Side-chain swaps in a nanobody against a bacterial helix-turn-helix protein

The target was a bacterial helix-turn-helix domain protein: MAENWENRKTSPYMRPAEAAEYVRLSVSTLAQMRVEQRGPKYFKAGGRVLYRLSDLEEWVESRIYVGTGSSLPKGASN

The starting binder was a nanobody: QVQLQESGGGLVQAGGSLRLSCAASGTIPNFFGMGWYRQAPGKERELVASIFISGRLKYADSVKGRFTISRDNAKNTVYLQMNSLKPEDTAVYYCAVIFLKFADGLAIDIYWGQGTQVTVSS

Predicted structure:
């Protein structure tokens, strides 16, 4: 019953490879988002790209479709 | 197939408290977190509180200090403790499960509950 909350290794700051894995994107997709100035916030420290855990999670949540159109499906289907 | 069962809504006087529960059944691929959203008549559905798979919590500014989201480690259940309720909190409250559909996709989706009415009278 608690398997959905399985331990996923996290850290407060993630390199692009770690961030991509956390949000289930490829590293190349995440890099393209940086070029296009879309996707999660990032910053540079000593020339390296880093992502904050909180920015990744807020970005994921911001992608949720929540319109006034009331026809959202209940439950998921494959 | 995931199913969500909300409970705990109802009618309460301003200043009162309610506790919402949401039990999720099944294993959810690429689970990312759970939360509560609410929708008042004529308004868009809005985030109230989330708990992410990391354990990090997030609250809407309008409920900070009054509402607390938590989970039961032994169950796929999240709770929303709502204290100091105001008439402005009147809404249908929806449990939400956030999940990621594809490894290389941008599809982020939610399983929505049926909703439970919370009505706060003045």
């Amino acid at each position: 019953m608690a398997e959905n909350w399985e331990n996923r290794k996290t850290s407060p700051y993630m390199r692009p490879a770690e961030a991509a894995e956390y949000v289930r994107l490829s590293v190349s997709t995440l890099a393209q988002m940086r070029v296009e100035q879309r996707g999660p916030k990032y910053f540079k420290a000593g020339g390296r790209v880093l992502y904050r855990l909180s920015d990744l999670e807020e970005w994921v949540e911001s992608r949720i479709y929540v319109g006034t159109g009331s026809s959202l499906p209940k439950g998921a289907s494959n | 197939q995931v199913q969500l069962q909300e409970s705990g809504g109802g009618l309460v006087q301003a200043g009162g408290s309610l506790r919402l529960s949401c039990a999720a059944s099944g294993t959810i691929p690429n689970f990312f977190g759970m939360g509560w959203y609410r929708q008042a008549p004529g308004k868009e559905r809005e985030l109230v509180a989330s708990i992410f798979i990391s354990g990090r919590l997030k609250y809407a500014d309008s409920v900070k200090g009054r509402f607390t989201i938590s989970r039961d480690n032994a169950k796929n259940t999240v709770y929303l403790q709502m204290n100091s309720l105001k008439p402005e909190d009147t809404a249908v409250y929806y449990c939400a499960v956030i999940f990621l559909k594809f490894a290389d996709g941008l599809a982020i989706d939610i399983y929505w509950g049926q909703g439970t009415q919370v009505t706060v009278s003045s």

The site centred on a target helix bearing acidic E57, E58 and E61 alongside hydrophobic W59, V60 and I64, together with target E21 to L25. The nanobody also touched both end regions of the target. Numbering runs sequentially along each chain and follows no antibody scheme. Every structure and binding outcome here was computed, and none was measured.

Each mutant was made from the parent sequence, meaning the best design up to that point. Swaps always name binder residues.

Mutant 1 was I51W+K58R, both in CDR2. I51 had rested against target W5, and K58 had formed a salt bridge with target E61. The pair was predicted to be neutral and was not kept. The binder shifted, but W51 still met target W5, while R58 kept the bridge and also touched target E58. Both apparently did much the same jobs as before.

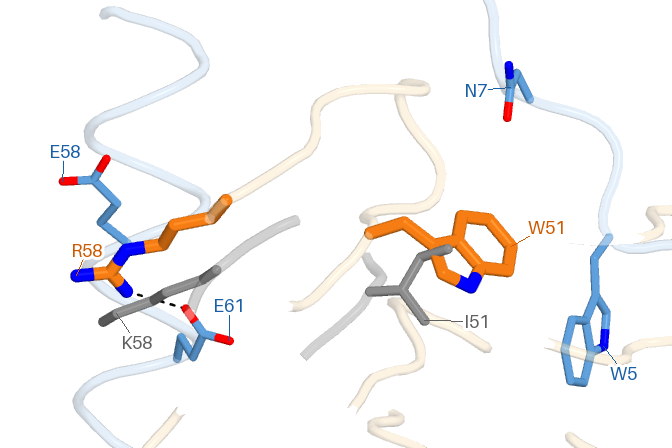
I51W+K58R near target W5, E58 and E61, with old side chains gray, new ones orange and target residues blue. In every panel, a dashed line is a polar contact in that particular model; a bond that most other predictions lack is treated as absent in the text.

Mutant 2, F102R+A103G, changed two CDR3 residues that had only grazed the loop around target R24. Predicted binding was stronger, and this became the parent sequence. R102 formed a salt bridge with target E21 and lay against target R24 despite their like charges, while binder L106 and I108 gained contacts with target V60 and I64. The bridge or the flexible glycine may have helped CDR3 settle, but their effects were not separated.

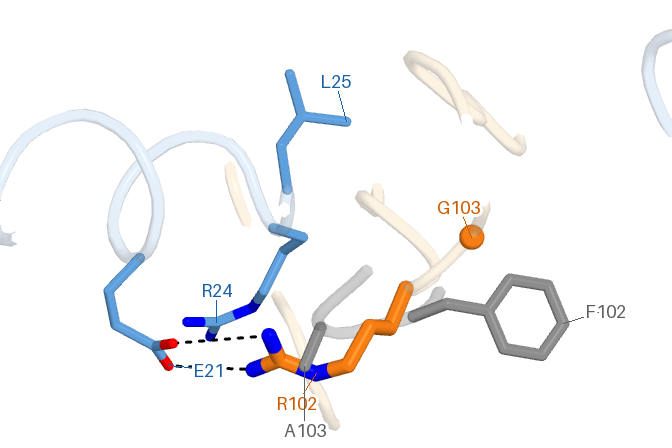
F102R+A103G beside target E21, R24 and L25.

In mutant 3, G103Q+I110Y, the glycine had brushed target R24 and L25, and the isoleucine had sat against target I64. By the model, this mutant was far less likely to bind. It could not be placed reliably on the target. Both swaps added bulk, so either may have crowded the interface.

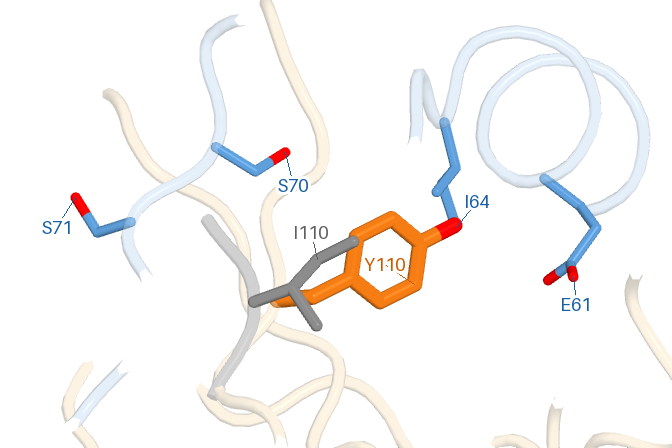
I110Y laid onto the parent's pose, with target E61, I64, S70 and S71.

Mutant 4 was F32W+I53E. F32 in CDR1 had nestled among target Y22, E57 and V60, and I53 had touched target R8 and Y22. Predicted affinity decreased sharply, and no dependable complex emerged. Tryptophan may have been too large, or glutamate poorly suited to a contact with an aromatic ring near the acidic helix.

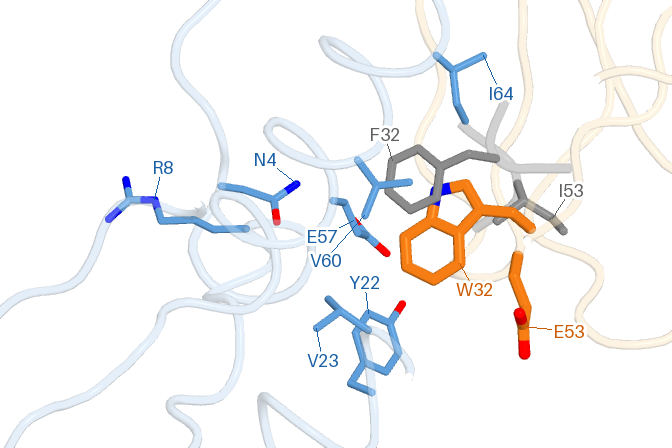
F32W+I53E among target R8, Y22, E57 and V60.

Mutant 5 combined K58R+I98V. In this parent, K58 had touched target E58 and E61 but bridged only to the former, and I98 in CDR3 had met target I64. The swaps were predicted to boost binding and were carried forward. R58 bridged both glutamates, V98 retained its contact, and binder L106 and I108 gained backbone hydrogen bonds to target N78 and A76. Arginine's broad charged group can span two carboxylates, but K58R had brought no gain in mutant 1, so it could not take sole credit.

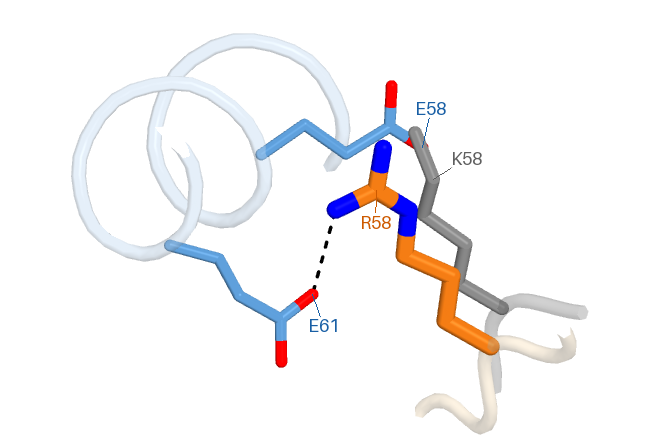
K58R with target E58 and E61.

Mutant 6 was R102L+I108G. R102 had paired with target E21, and I108 had lain across target V60, R63, I64 and A76. Predicted binding was weaker. L102 touched only target R24, G108 scarcely reached the helix, and the binder moved, taking L106 off target W59 and V60. Losing the hydrophobic side chain at 108 was a plausible cause, though the lost bridge may have contributed.

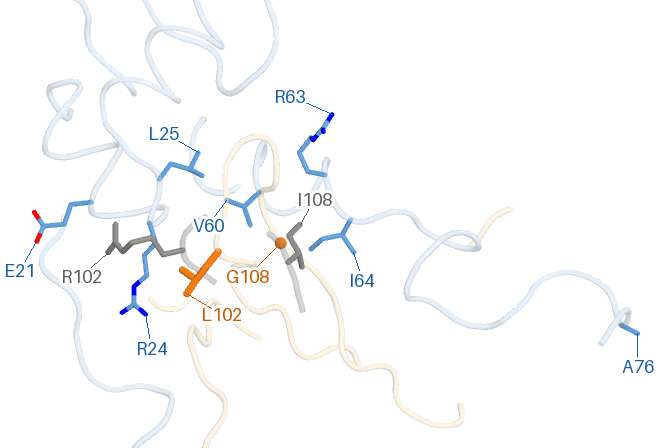
R102L+I108G with target E21, R24, V60, R63 and I64.

In mutant 7, F52E+S54R, the phenylalanine had covered target E57 and E61, while the serine had touched target L53 and hydrogen-bonded to target E57. The combination was predicted to be strongly deleterious, leaving no trustworthy binding geometry. Glutamate was probably repelled by the acidic helix, and arginine may not have fitted the serine's space.

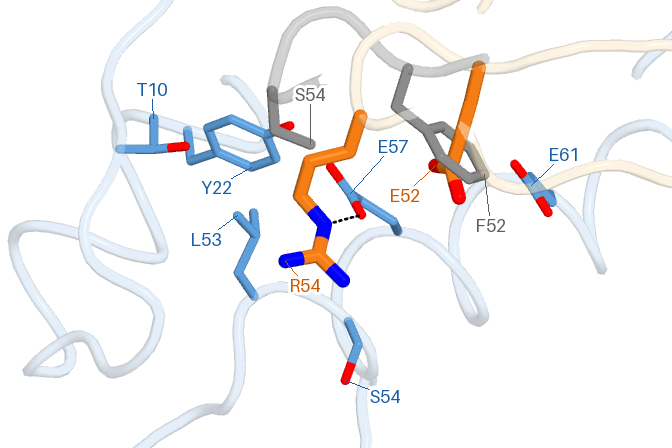
F52E+S54R near target L53, E57 and E61.

Mutant 8, R102P+I110V, replaced the arginine paired with target E21 and the isoleucine against target I64. Predicted affinity was essentially unchanged, and the parent sequence stayed. V110 kept its contact, P102 merely skimmed target R24, and the two backbone bonds to the target's tail disappeared. Neither those bonds nor the bridge to target E21 seemed essential.

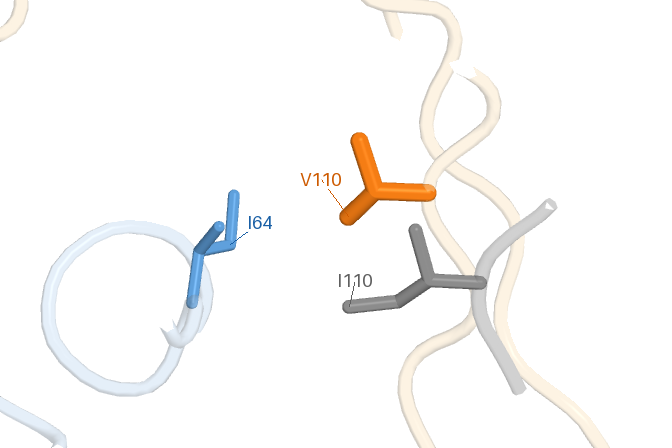
I110V beside target I64.

Mutant 9 was S54W+L106N. Binder S54 had bonded to target E57, and L106 had rested on target W59, V60 and R63. These swaps were predicted to diminish binding greatly. In a rearranged complex, W54 lay against target Y22, E57, V60 and E61, binder F32 lost target Y22 and E57, and N106 bonded to target R38. The tryptophan may have displaced F32, while asparagine was probably too polar for leucine's patch.

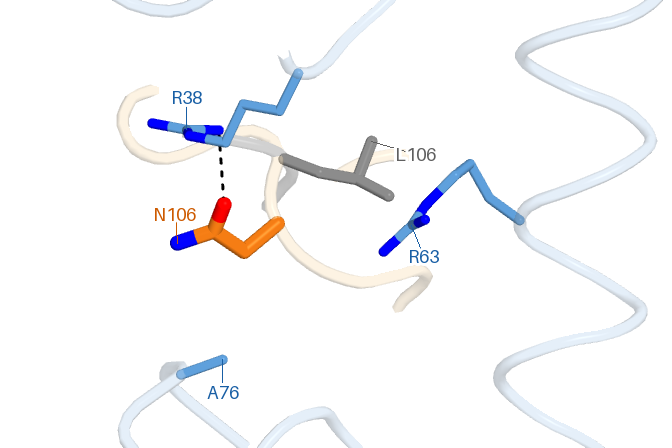
L106N with target R38, R63 and A76, the old binder laid onto the new pose.

Mutant 10 carried S50N+R56S. S50 had hydrogen-bonded to target E61, and R56 had made salt bridges with target E57 and E58. By the model, it was less likely to bind. N50 preserved its hydrogen bond, but S56 offered just a hydrogen bond to target E57. The loss of positive charge facing the acidic helix was the likelier explanation.

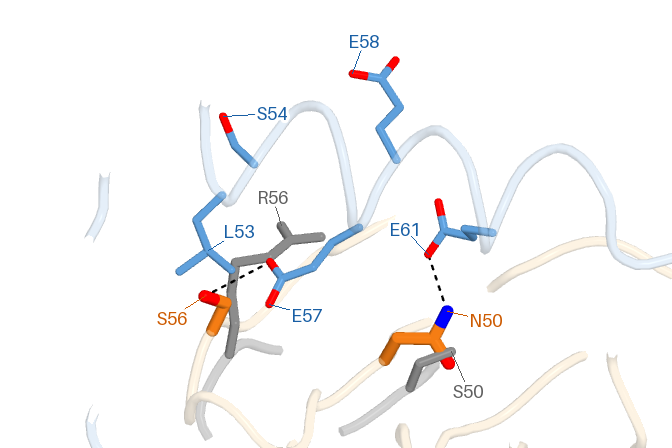
S50N+R56S along target E57, E58 and E61.

Mutant 11 was I28L+F32A, both in CDR1. I28 had lightly touched target N4, whereas F32 had contacted target Y22, E57 and V60. Predicted binding was much weaker. The binder shifted, L28 remained peripheral, A32 hardly reached target Y22, and binder I53 lost that tyrosine too. The phenyl ring had probably filled a space that alanine could not.

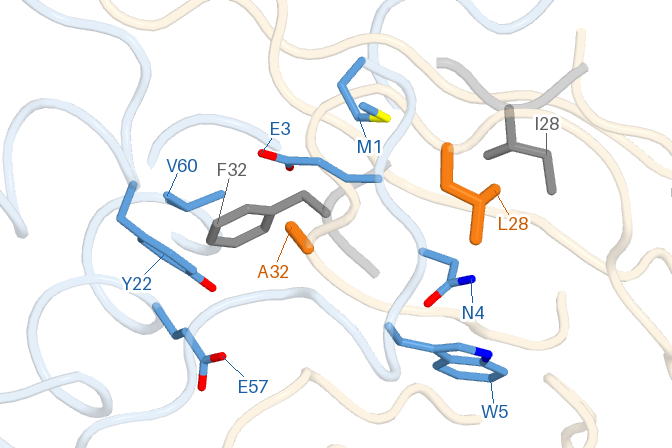
I28L+F32A with target N4, Y22, E57 and V60.

In mutant 12, F31Y+D109F, the phenylalanine had leaned on target W5 and the aspartate had grazed target G75. Predicted binding stayed about level, so neither swap was kept. Y31 still met target W5, and F109 found no lasting partner, suggesting that its added hydrophobic surface went unused.

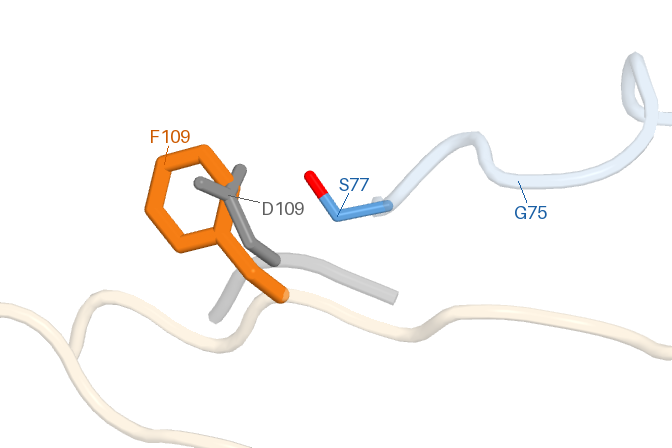
D109F near target G75 and S77.

Mutant 13, T27M+F31L, changed a threonine with no regular target contact and the same ring on target W5. It too was predicted to be neutral and was set aside. M27 brushed target M1 and A2, and L31 stayed on target W5, so an aromatic residue seemed unnecessary at 31.

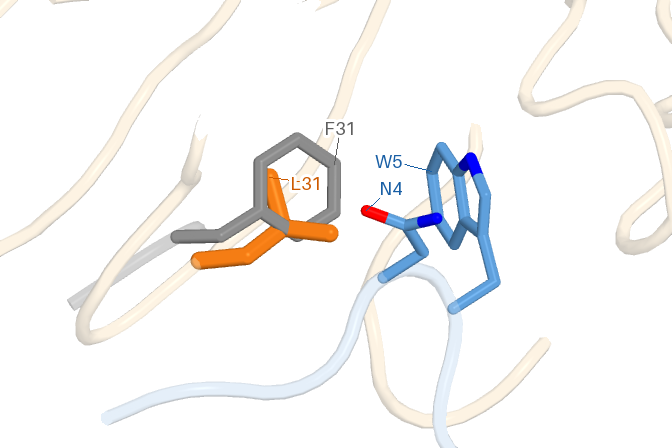
F31L beside target N4 and W5.

Mutant 14 was F52I+R58L. F52 had spanned target E57 and E61, and R58 had bridged target E58 and E61. Predicted affinity decreased steeply. The binder moved, I52 reached only target E57, L58 turned to target Y65, and binder L47 and S50 lost target E61. Removing both ring and charge probably undid the contacts organised around that glutamate, even though binder R56 now bridged to it.

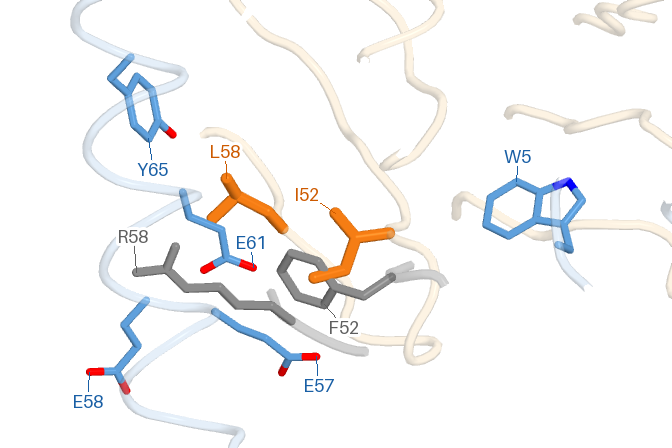
F52I+R58L with target E57, E58, E61 and Y65.

Mutant 15, R58K+I110V, altered the arginine bridging target E58 and E61 and the isoleucine on target I64. It was about as likely to bind, by the model, and the parent sequence stood. K58 bridged only target E61, and V110 held its contact. Either positive residue appeared adequate at 58.

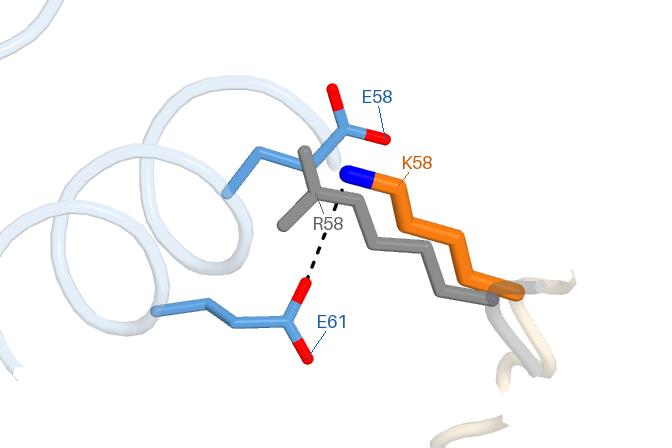
R58K with target E58 and E61.

Mutant 16 was S54T+L100V. Binder S54 had contacted target L53 and E57, and L100 had sat against target V23, R24 and V60. Predicted binding was far weaker, with no credible placement of the binder. Both swaps were chemically mild, but each introduced a branch next to the backbone. Threonine may have been cramped or valine too short, although there were no contacts to confirm either idea.

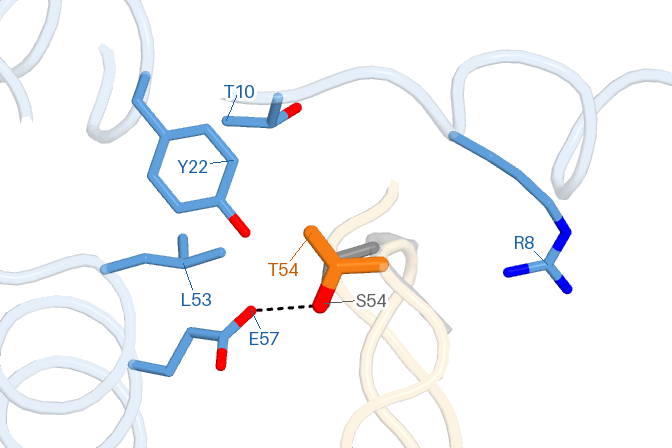
S54T among target T10, Y22, L53 and E57.

Mutant 17 was P29D+I110V. P29 in CDR1 had made no consistent target contact, and I110 had touched target I64. Predicted affinity increased, and both swaps entered the parent sequence. D29 also lacked a partner, and V110 stayed on target I64. The binder shifted so that framework R45 and W112 gained target V66 and P73, while binder F31 and M34 left target W5. I110V had appeared in two neutral mutants, which pointed tentatively to P29D, perhaps acting through loop shape. Direct contacts did not explain the gain.

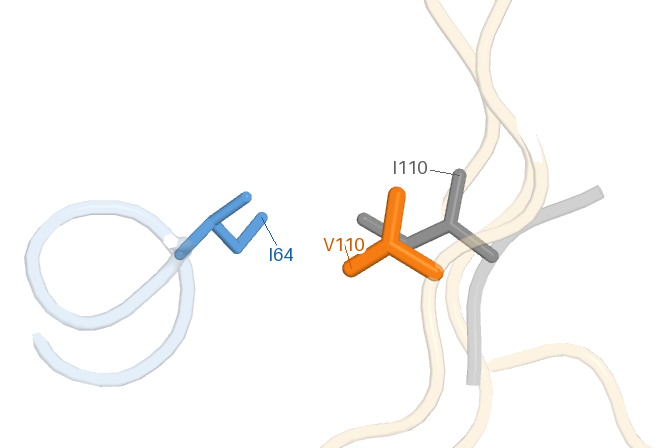
I110V against target I64.

In mutant 18, R58E+L100R, the arginine had paired with target E58 and E61, and the leucine had lain on target V23, R24 and V60. The swaps were predicted to be severely deleterious, and no reliable complex formed in the model. Repulsion was plausible at both positions, with glutamate facing glutamates and arginine approaching target R24.

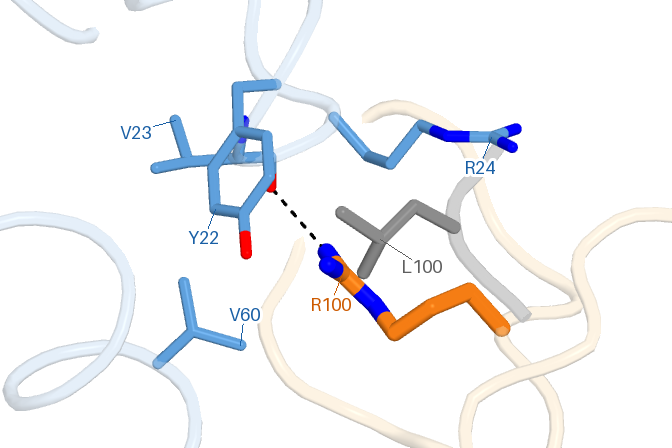
L100R near target Y22, V23, R24 and V60.

Mutant 19 was F52L+G105K. F52 had covered target E57 and E61, and G105 had skimmed target L25 and T29. The pair was predicted to diminish binding. L52 still touched both glutamates and K105 made only glancing contacts, but the binder moved, and its L47 and S54 lost target E61 and L53, respectively. Leucine may have seated CDR2 less well than a flat ring, or lysine may have restricted CDR3.

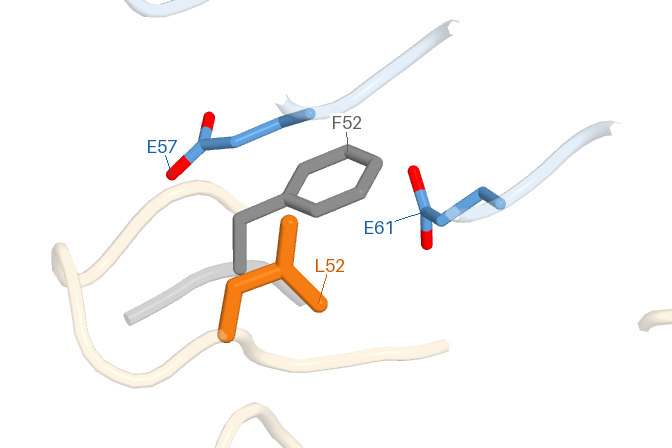
F52L beside target E57 and E61.

The best design was mutant 17, which carried P29D+K58R+I98V+F102R+A103G+I110V relative to the start. Its predicted binding was far stronger than the starting nanobody's, and its interface was modelled with confidence.

Its sequence was: QVQLQESGGGLVQAGGSLRLSCAASGTIDNFFGMGWYRQAPGKERELVASIFISGRLRYADSVKGRFTISRDNAKNTVYLQMNSLKPEDTAVYYCAVVFLKRGDGLAIDVYWGQGTQVTVSS

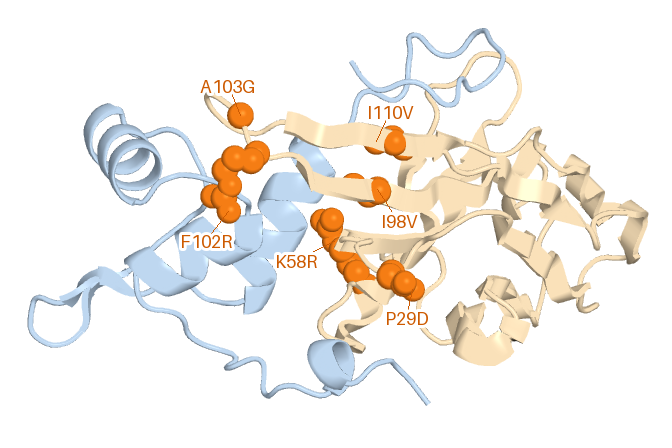
The whole final complex, with the target pale blue, the binder pale orange and side chains that differ from the start as orange spheres.

The predictions favored a binder that met the target's acidic helix with positive charge in CDR2: arginine at 56 and arginine or lysine at 58, facing target E57, E58 and E61. Around these they favored phenylalanine at 52, a small serine at 54 and a hydrogen-bonding residue at 50. The hydrophobic part of the modelled interface rested on binder F32 against target Y22 and V60, aliphatic L100, L106 and I108 around target V60, and valine or isoleucine at 98 and 110 against target I64. Framework Y37, R45 and W112 extended it to target V66.

Binder positions 27, 29, 31, 51, 102 and 109 appeared more tolerant. Since the swaps came in pairs, each single-position preference remained an inference. On that footing, the predictions favored avoiding acidic residues opposite the target's glutamates, loss of charge at 56 or 58, extra bulk at 54 or 110, replacement of F32 or F52, and shorter or polar side chains at 100, 106 and 108.